# Designing a minibinder for a Citrobacter DUF1064 domain-containing protein

Target sequence: MLINDFCACVEAWRASKAGQIALLDSAGNGWETWAQSEIWLYCITNPLFVVHREKPAYGAAHLDTRRVDFVVTGKIPFMRPTGISTVEQIFVELKCGAYATPAAIHADITKFSSFYYYSTFSRYVMSITHAGVAYYSV

Starting binder sequence: SLEEALESHADLFAALSTSIEPEPRRSRTRDARTGETIDNVTVYLTTKDGRKLKVVVATAVPAQ

The two are predicted to dock like this:
């Protein structure tokens, strides 16, 4: 599954930056924006997928046009049971360190769950801590 | 370690859920770019509003 390929890339990145993350956490600095740039750069050469940052939502103008942090698109197509060849695509919201609070995670989960236009696509909330990465299937 | 990764998310899980299914499932994945081995555990949560969430916690296996 594409989410597992992306999650593995993010965790490999996190492990490679453990010292910097520990410093940022101990200083009380938010590091979410930095992590987004770093993850994109780390994944740019990944053979399994392409990462796009801060993509706007598709839909009617009255919908929330807030950008998702990552759109990840698989490079390797697969045959659907319908006979149509397709690539997997996922949407990911990222929360890091001190900003990965229960309230922030719940808000992202609730937003994805209640946003009917996006409720049918693979959506994830991802939290990164000093010790690992978690993703929540919405 | 996977235990540390789980512990680092434990407060989030406790705040989000009314229950956690008791038997987490372990698996391994690999970062395609670096070949690094990643330990995974899958946990199912039931939120306060009754929604079931699949949660996967991932951590790199130390190279030794």
């Amino acid at each position: 599954m594409l989410i597992n390929d992306f999650c593995a890339c993010v965790e490999a990145w996190r492990a490679s930056k453990a010292g910097q993350i520990a410093l940022l956490d101990s200083a009380g600095n938010g590091w979410e924006t930095w992590a987004q740039s770093e993850i994109w750069l780390y994944c740019i050469t990944n053979p399994l997928f392409v990462v796009h940052r801060e993509k706007p939502a598709y839909g009617a103008a009255h919908l929330d046009t807030r950008r998702v942090d990552f759109v990840v698109t698989g490079k390797i197509p697969f045959m659907r049971p319908t006979g149509i060849s397709t690539v997997e695509q996922i949407f990911v919201e990222l929360k890091c360190g001190a900003y990965a609070t229960p309230a922030a995670i719940h808000a992202d989960i609730t937003k994805f769950s209640s946003f009917y236009y996006y409720s049918t696509f693979s959506r994830y909330v991802m939290s990164i801590t000093h010790a690992g990465v978690a993703y929540y299937s919405v | 370690s996977l235990e540390e990764a789980l512990e680092s998310h434990a407060d989030l899980f406790a705040a989000l859920s009314t229950s956690i299914e008791p038997e987490p499932r372990r698996s391994r994945t690999r970062d395609a770019r670096t070949g690094e081995t990643i330990d995974n555990v899958t946990v199912y949560l039931t939120t306060k509003d009754g929604r079931k969430l699949k949660v996967v916690v991932a951590t790199a296996v130390p190279a030794q």

Every statement about binding here is inferred from predicted structures, and nothing has been measured.

## I38L and V55L

The binder's strand residue I38 rests against target A8 and E11, and its V55, on another strand, against target Y136. Do I38L and V55L make it bind better?

Result: No, predicted binding is far worse. The mutant has no reliable pose, so contacts cannot explain the drop. Leucine lacks the beta branching that suits isoleucine and valine to strands, which may matter.

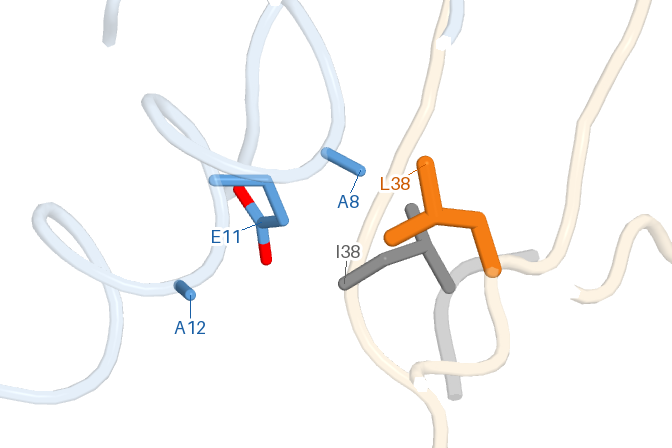
Binder I38L near target A8, E11 and A12, with old side chains gray, new ones orange and target residues blue. Each close-up shows one of several predicted models, with close polar atoms joined by dashes; some don't hold up in repeat predictions, and the text doesn't count them.

## L16Q and T59L

Binder L16, on the first helix, meets target I105 and Y136, while strand residue T59 hydrogen-bonds to target E11 and the A131 backbone. Could L16Q and T59L weaken the interaction?

Result: Yes, they are predicted to weaken it. Q16 makes no lasting contact, L59 only grazes the target, and binder S8 and H9 lose their hydrogen bonds. Glutamine may be too polar for its hydrophobic surroundings, or leucine too bulky.

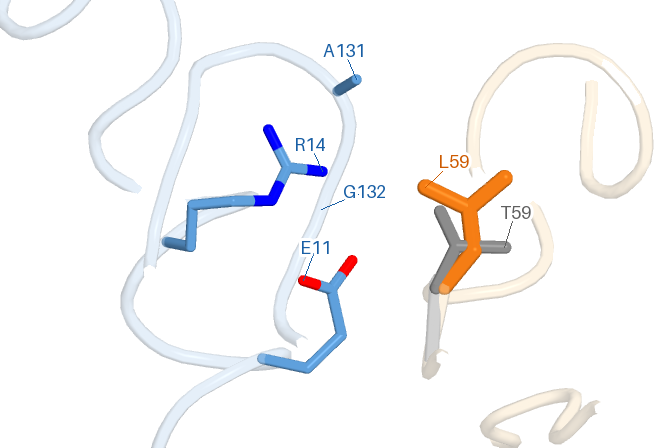
Binder T59L near target E11, R14, A131 and G132.

## R33Q and A58I

Binder loop residue R33 lies against target Y42 and hydrogen-bonds to its backbone, while binder A58 pairs backbone to backbone with target V133. Do R33Q and A58I weaken or strengthen binding?

Result: They weaken predicted binding. I58 keeps the pairing and reaches target N4 and C7, but Q33 disengages and neighboring D31 and A32 lose contacts. The shorter, uncharged glutamine may fail to anchor the loop.

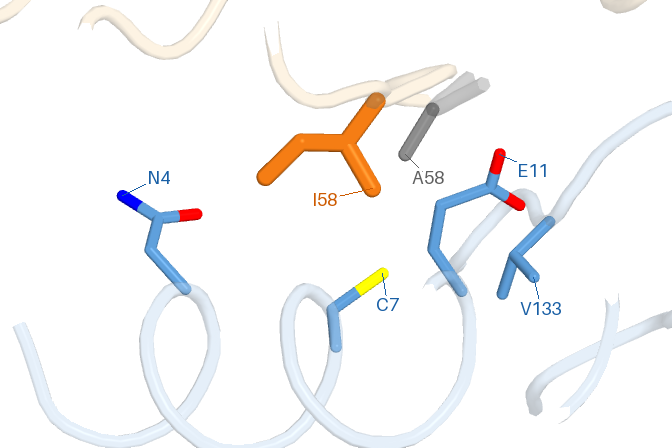
Binder A58I near target N4, C7, E11 and V133.

## E4Q and A15R

On the binder's first helix, E4 brushes target A131 and A15 sits against target P102. Do E4Q and A15R improve binding?

Result: No, predicted binding stays about the same, and the parent sequence is kept. Q4 and R15 meet the same partners as before. Both positions probably have enough solvent around them to accept different polar side chains.

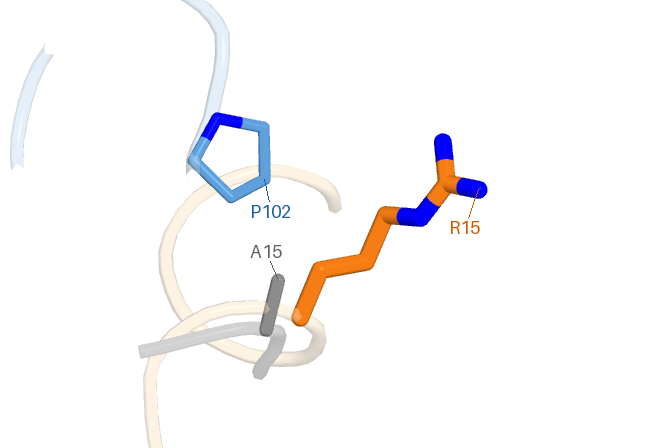
Binder A15R beside target P102.

## D31N and I38E

Binder strand residues D31 and I38 face a target helix, D31 at A8 and A12, and I38 at A8 and E11. Could D31N and I38E weaken the interaction?

Result: Yes, the prediction is weaker. N31 only skims target A8, E38 loses target E11, and the binder's A32–R33 loop loosens. Repulsion between the two glutamates is plausible, though removing the charge of D31 may also contribute.

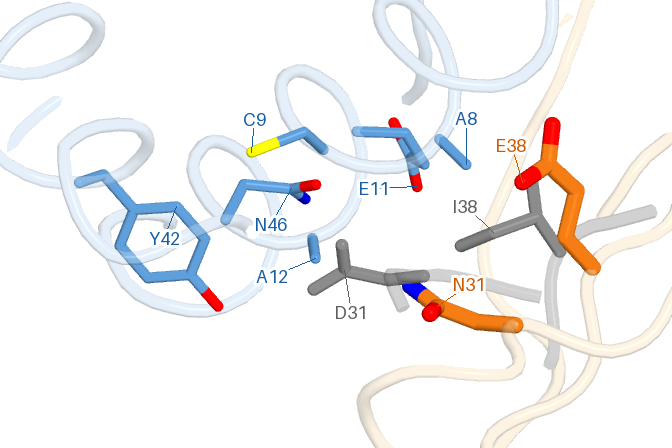
Binder D31N and I38E near target A8, C9, E11, A12, Y42 and N46.

## L16M and I38L

Binder L16 touches target I105 and Y136, and binder I38 touches target A8 and E11. Do L16M and I38L weaken or strengthen binding?

Result: They weaken it in the model. M16 retains only I105. L38 keeps its partners, yet binder R33 loses its hydrogen bond to the target's Y42 backbone. Leucine's different shape may shift the nearby loop.

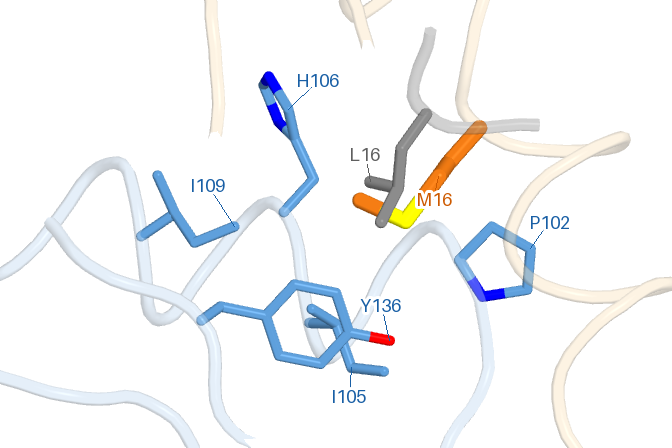
Binder L16M near target P102, I105, H106, I109 and Y136.

## F13Y and V57I

Binder F13, on the first helix, leans on target Y136, while strand residue V57 lightly touches target V133 and A134. Do F13Y and V57I make the binder hold on better?

Result: No, expected binding is about level, so neither is kept. Both new residues retain the old contacts, while binder H9 gains some and L16 loses one. The preserved aromatic ring and beta branch probably explain the tolerance.

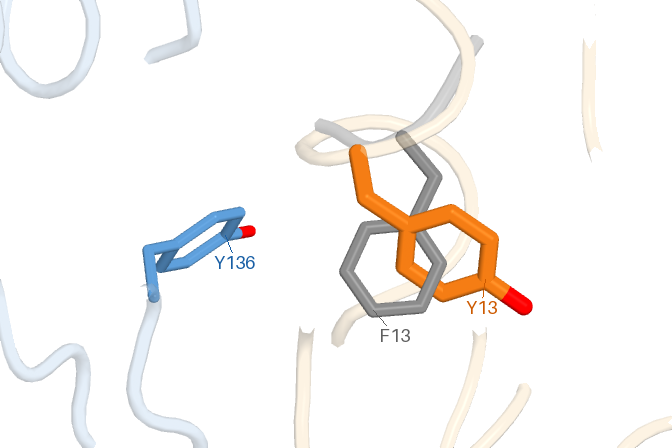
Binder F13Y beside target Y136.

## E4D and A5D

Early in the binder's first helix, E4 grazes target A131, and A5 grazes A131 and G132. Could E4D and A5D weaken the interaction?

Result: Unlikely; it is predicted to stay similar, and the parent sequence stands. Neither aspartate holds a contact, and binder S8 and H9 lose their hydrogen bonds to target T129 and S127. This end of the helix seems to contribute little.

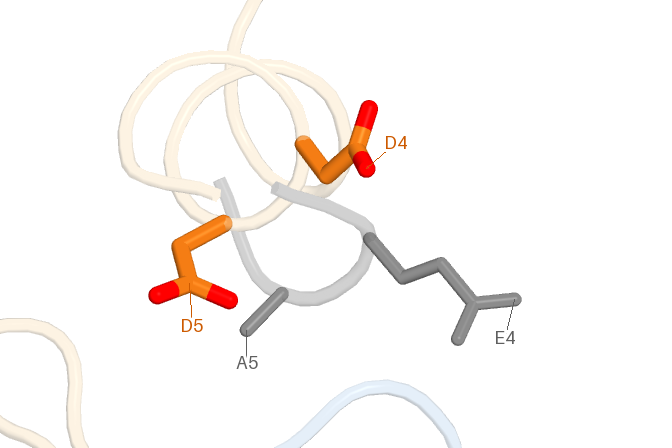
Binder A5D and E4D, with the old binder laid onto the new pose and no target residue close enough to draw.

## S8A and A32P

Binder helix residue S8 hydrogen-bonds to target T129, and loop residue A32 nestles against target P47 and L48. Do S8A and A32P weaken or strengthen binding?

Result: Computed binding weakens. Alanine cannot make serine's hydrogen bond, P32 keeps only L48, and binder T59 loses its bond to target E11. The previous mutant lost the S8 bond without evident cost, so proline's rigid backbone is the likelier cause.

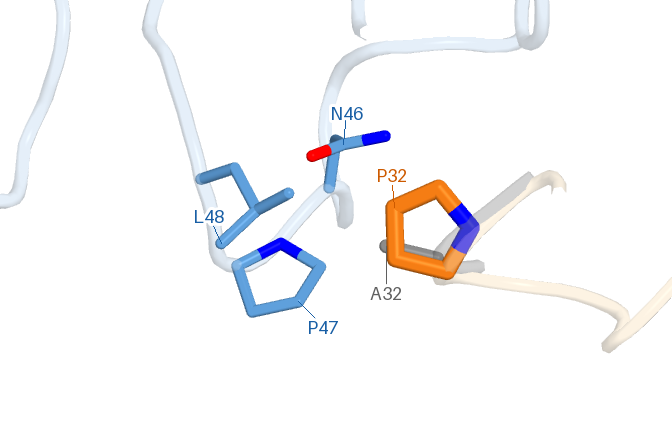
Binder A32P near target N46, P47 and L48.

## A15I and V55S

Binder A15 contacts target P102, and binder V55 contacts target Y136. Do A15I and V55S improve binding?

Result: No, the mutant is predicted to bind worse. I15 still meets P102, and S55 still meets Y136 while adding a hydrogen bond to the target's Y135 backbone. That bond may not repay the lost hydrophobic bulk, and isoleucine also suits a helix less well than alanine.

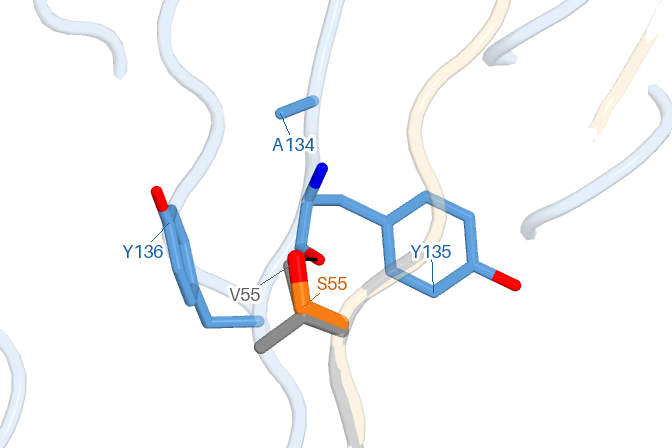
Binder V55S near target A134, Y135 and Y136.

## L12I and T59A

Binder L12, on the first helix, lies against target T101 and P102, and binder T59 hydrogen-bonds to target E11 and A131. Could L12I and T59A weaken the interaction?

Result: Unlikely; they are predicted to strengthen it, and this mutant becomes the parent sequence. I12 contacts target A100, P102 and I105, while A59 gives up threonine's hydrogen bonds. Isoleucine may fit this hydrophobic patch better, or alanine may ease a tight spot; their effects cannot be separated.

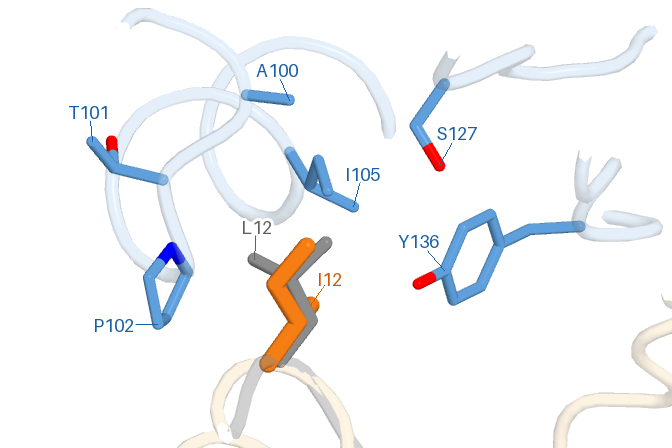
Binder L12I near target A100, T101, P102, I105, S127 and Y136.

## V55A and A58L

In the new parent sequence, V55 touches target Y136 and A58 pairs with the target's V133 backbone. Do V55A and A58L weaken or strengthen binding?

Result: They weaken modelled binding. A55 still reaches Y136, and L58 keeps the pairing while adding contacts with target C7, V133 and Y135. Extra bulk at 58 again accompanies a decline, perhaps through crowding, although alanine at 55 also offers less hydrophobic surface.

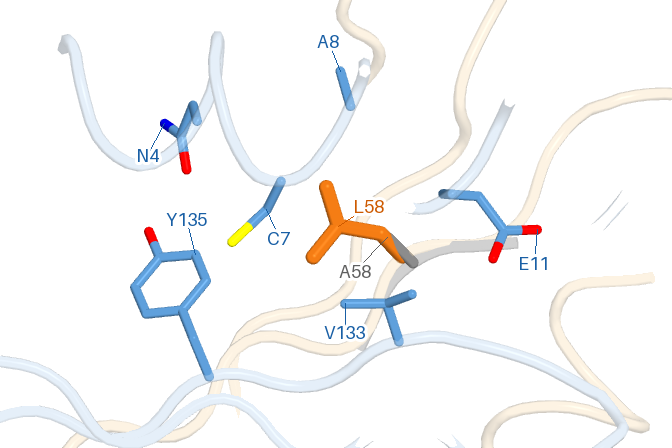
Binder A58L near target N4, C7, A8, E11, V133 and Y135.

## D31N and V55E

Binder D31 now contacts target A8, C9 and A12, and binder V55 rests on target Y136. Do D31N and V55E make it bind better?

Result: No, predicted binding falls. N31 hydrogen-bonds to target Y42 but loses A8 and C9. E55 hydrogen-bonds to target Y136, while binder F13 loses touch with that ring. A charge probably fits poorly in this hydrophobic cluster, though D31N may share the blame.

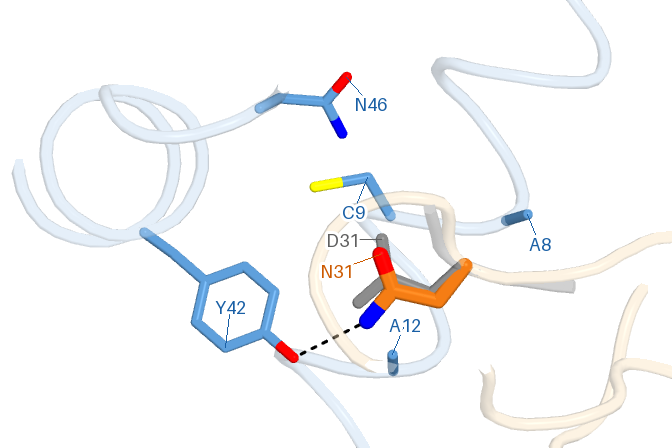
Binder D31N near target A8, C9, A12, Y42 and N46.

## I38L and L45F

Binder I38 sits against target A8 and E11, and L45, on the same strand, just reaches target Y136. Could I38L and L45F weaken the interaction?

Result: Yes, they likely weaken it, according to the prediction. L38 keeps its partners and F45 settles against Y136, but binder D31, A32 and R33 lose contacts, including the bond to the target's Y42 backbone. The same losses accompanied L16M with I38L, pointing to leucine at 38 as the probable cause.

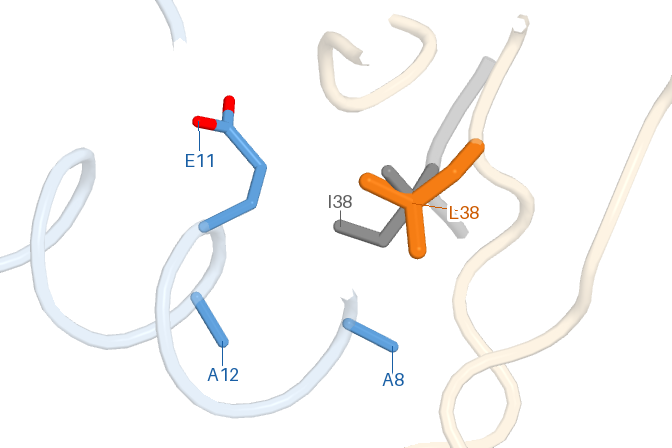
Binder I38L near target A8, E11 and A12.

## E4R and A32R

Binder E4 skims target A131, and binder A32 lies against target P47 and L48. Do E4R and A32R weaken or strengthen binding?

Result: Neither; predicted binding is steady, and the parent sequence stays. R4 brushes target H130 and A131, and R32 keeps both loop contacts. Arginine's hydrocarbon stem can probably stand in for alanine without constraining the backbone as proline does.

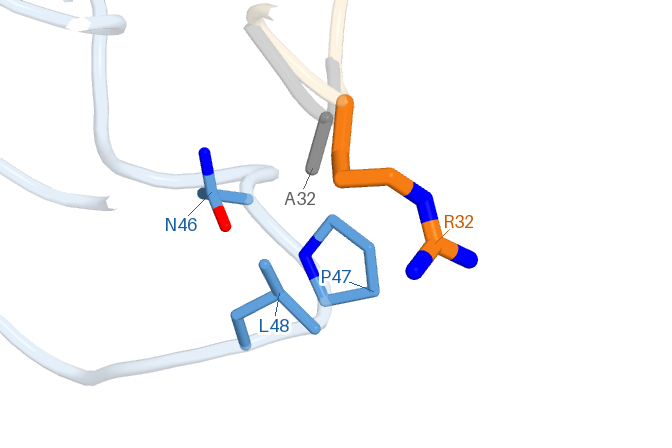
Binder A32R near target N46, P47 and L48.

## L16M and E36R

Binder L16 now touches target P102 and H106, and strand residue E36 touches target A12. Do L16M and E36R improve binding?

Result: Yes, predicted binding goes up, and both substitutions are kept. M16 only grazes target P102, I105 and Y136, and R36 target A12 and A15. Elsewhere, binder D31, R33 and D49 gain hydrogen bonds to target Y42, T45 and H106, respectively. The benefit may be indirect, and neither substitution can be credited alone.

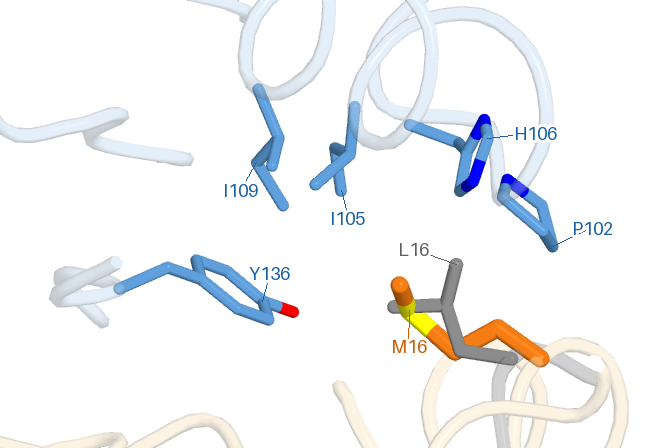
Binder L16M near target P102, I105, H106, I109 and Y136.

## The best design

The best design carries L12I, L16M, E36R and T59A. It has a confidently modelled interface and is predicted to bind far better than the starting binder.

Final binder sequence: SLEEALESHADIFAAMSTSIEPEPRRSRTRDARTGRTIDNVTVYLTTKDGRKLKVVVAAAVPAQ

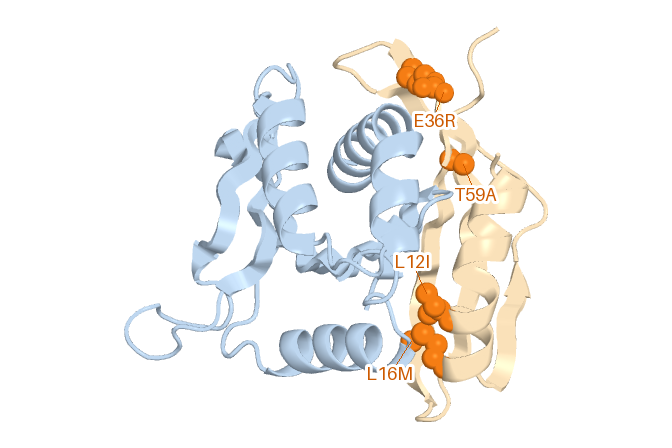
The whole final complex, with the target pale blue, the binder pale orange and side chains that differ from the start as orange spheres.

## What this target wants from a binder

The predictions favor a binder strand whose K54, V56 and A58 pair backbone to backbone with target S137, Y135 and V133. Along it, they favor valine at 55 against target Y136 and small residues at 58 and 59. On the binder's helix, they favor hydrophobic side chains: isoleucine at 12 against target P102 and I105, an aromatic ring at 13 against target Y136, and methionine or leucine at 16.

At the target's A8–A12 helix and around its Y42, the favored binder has I38, D31 and a long, charged R33 that reaches the Y42 backbone. Binder position 4 tolerates varied side chains, and arginine is accommodated at 15, 32 and 36.

Because substitutions came in pairs, individual preferences remain inferences. The predictions disfavor mutants that replace V55 or I38, even with leucine, or that carry bulk at 58 or 59, glutamine at 16 or 33, asparagine at 31 or proline at 32. An added contact or hydrogen bond does not by itself mean better predicted binding.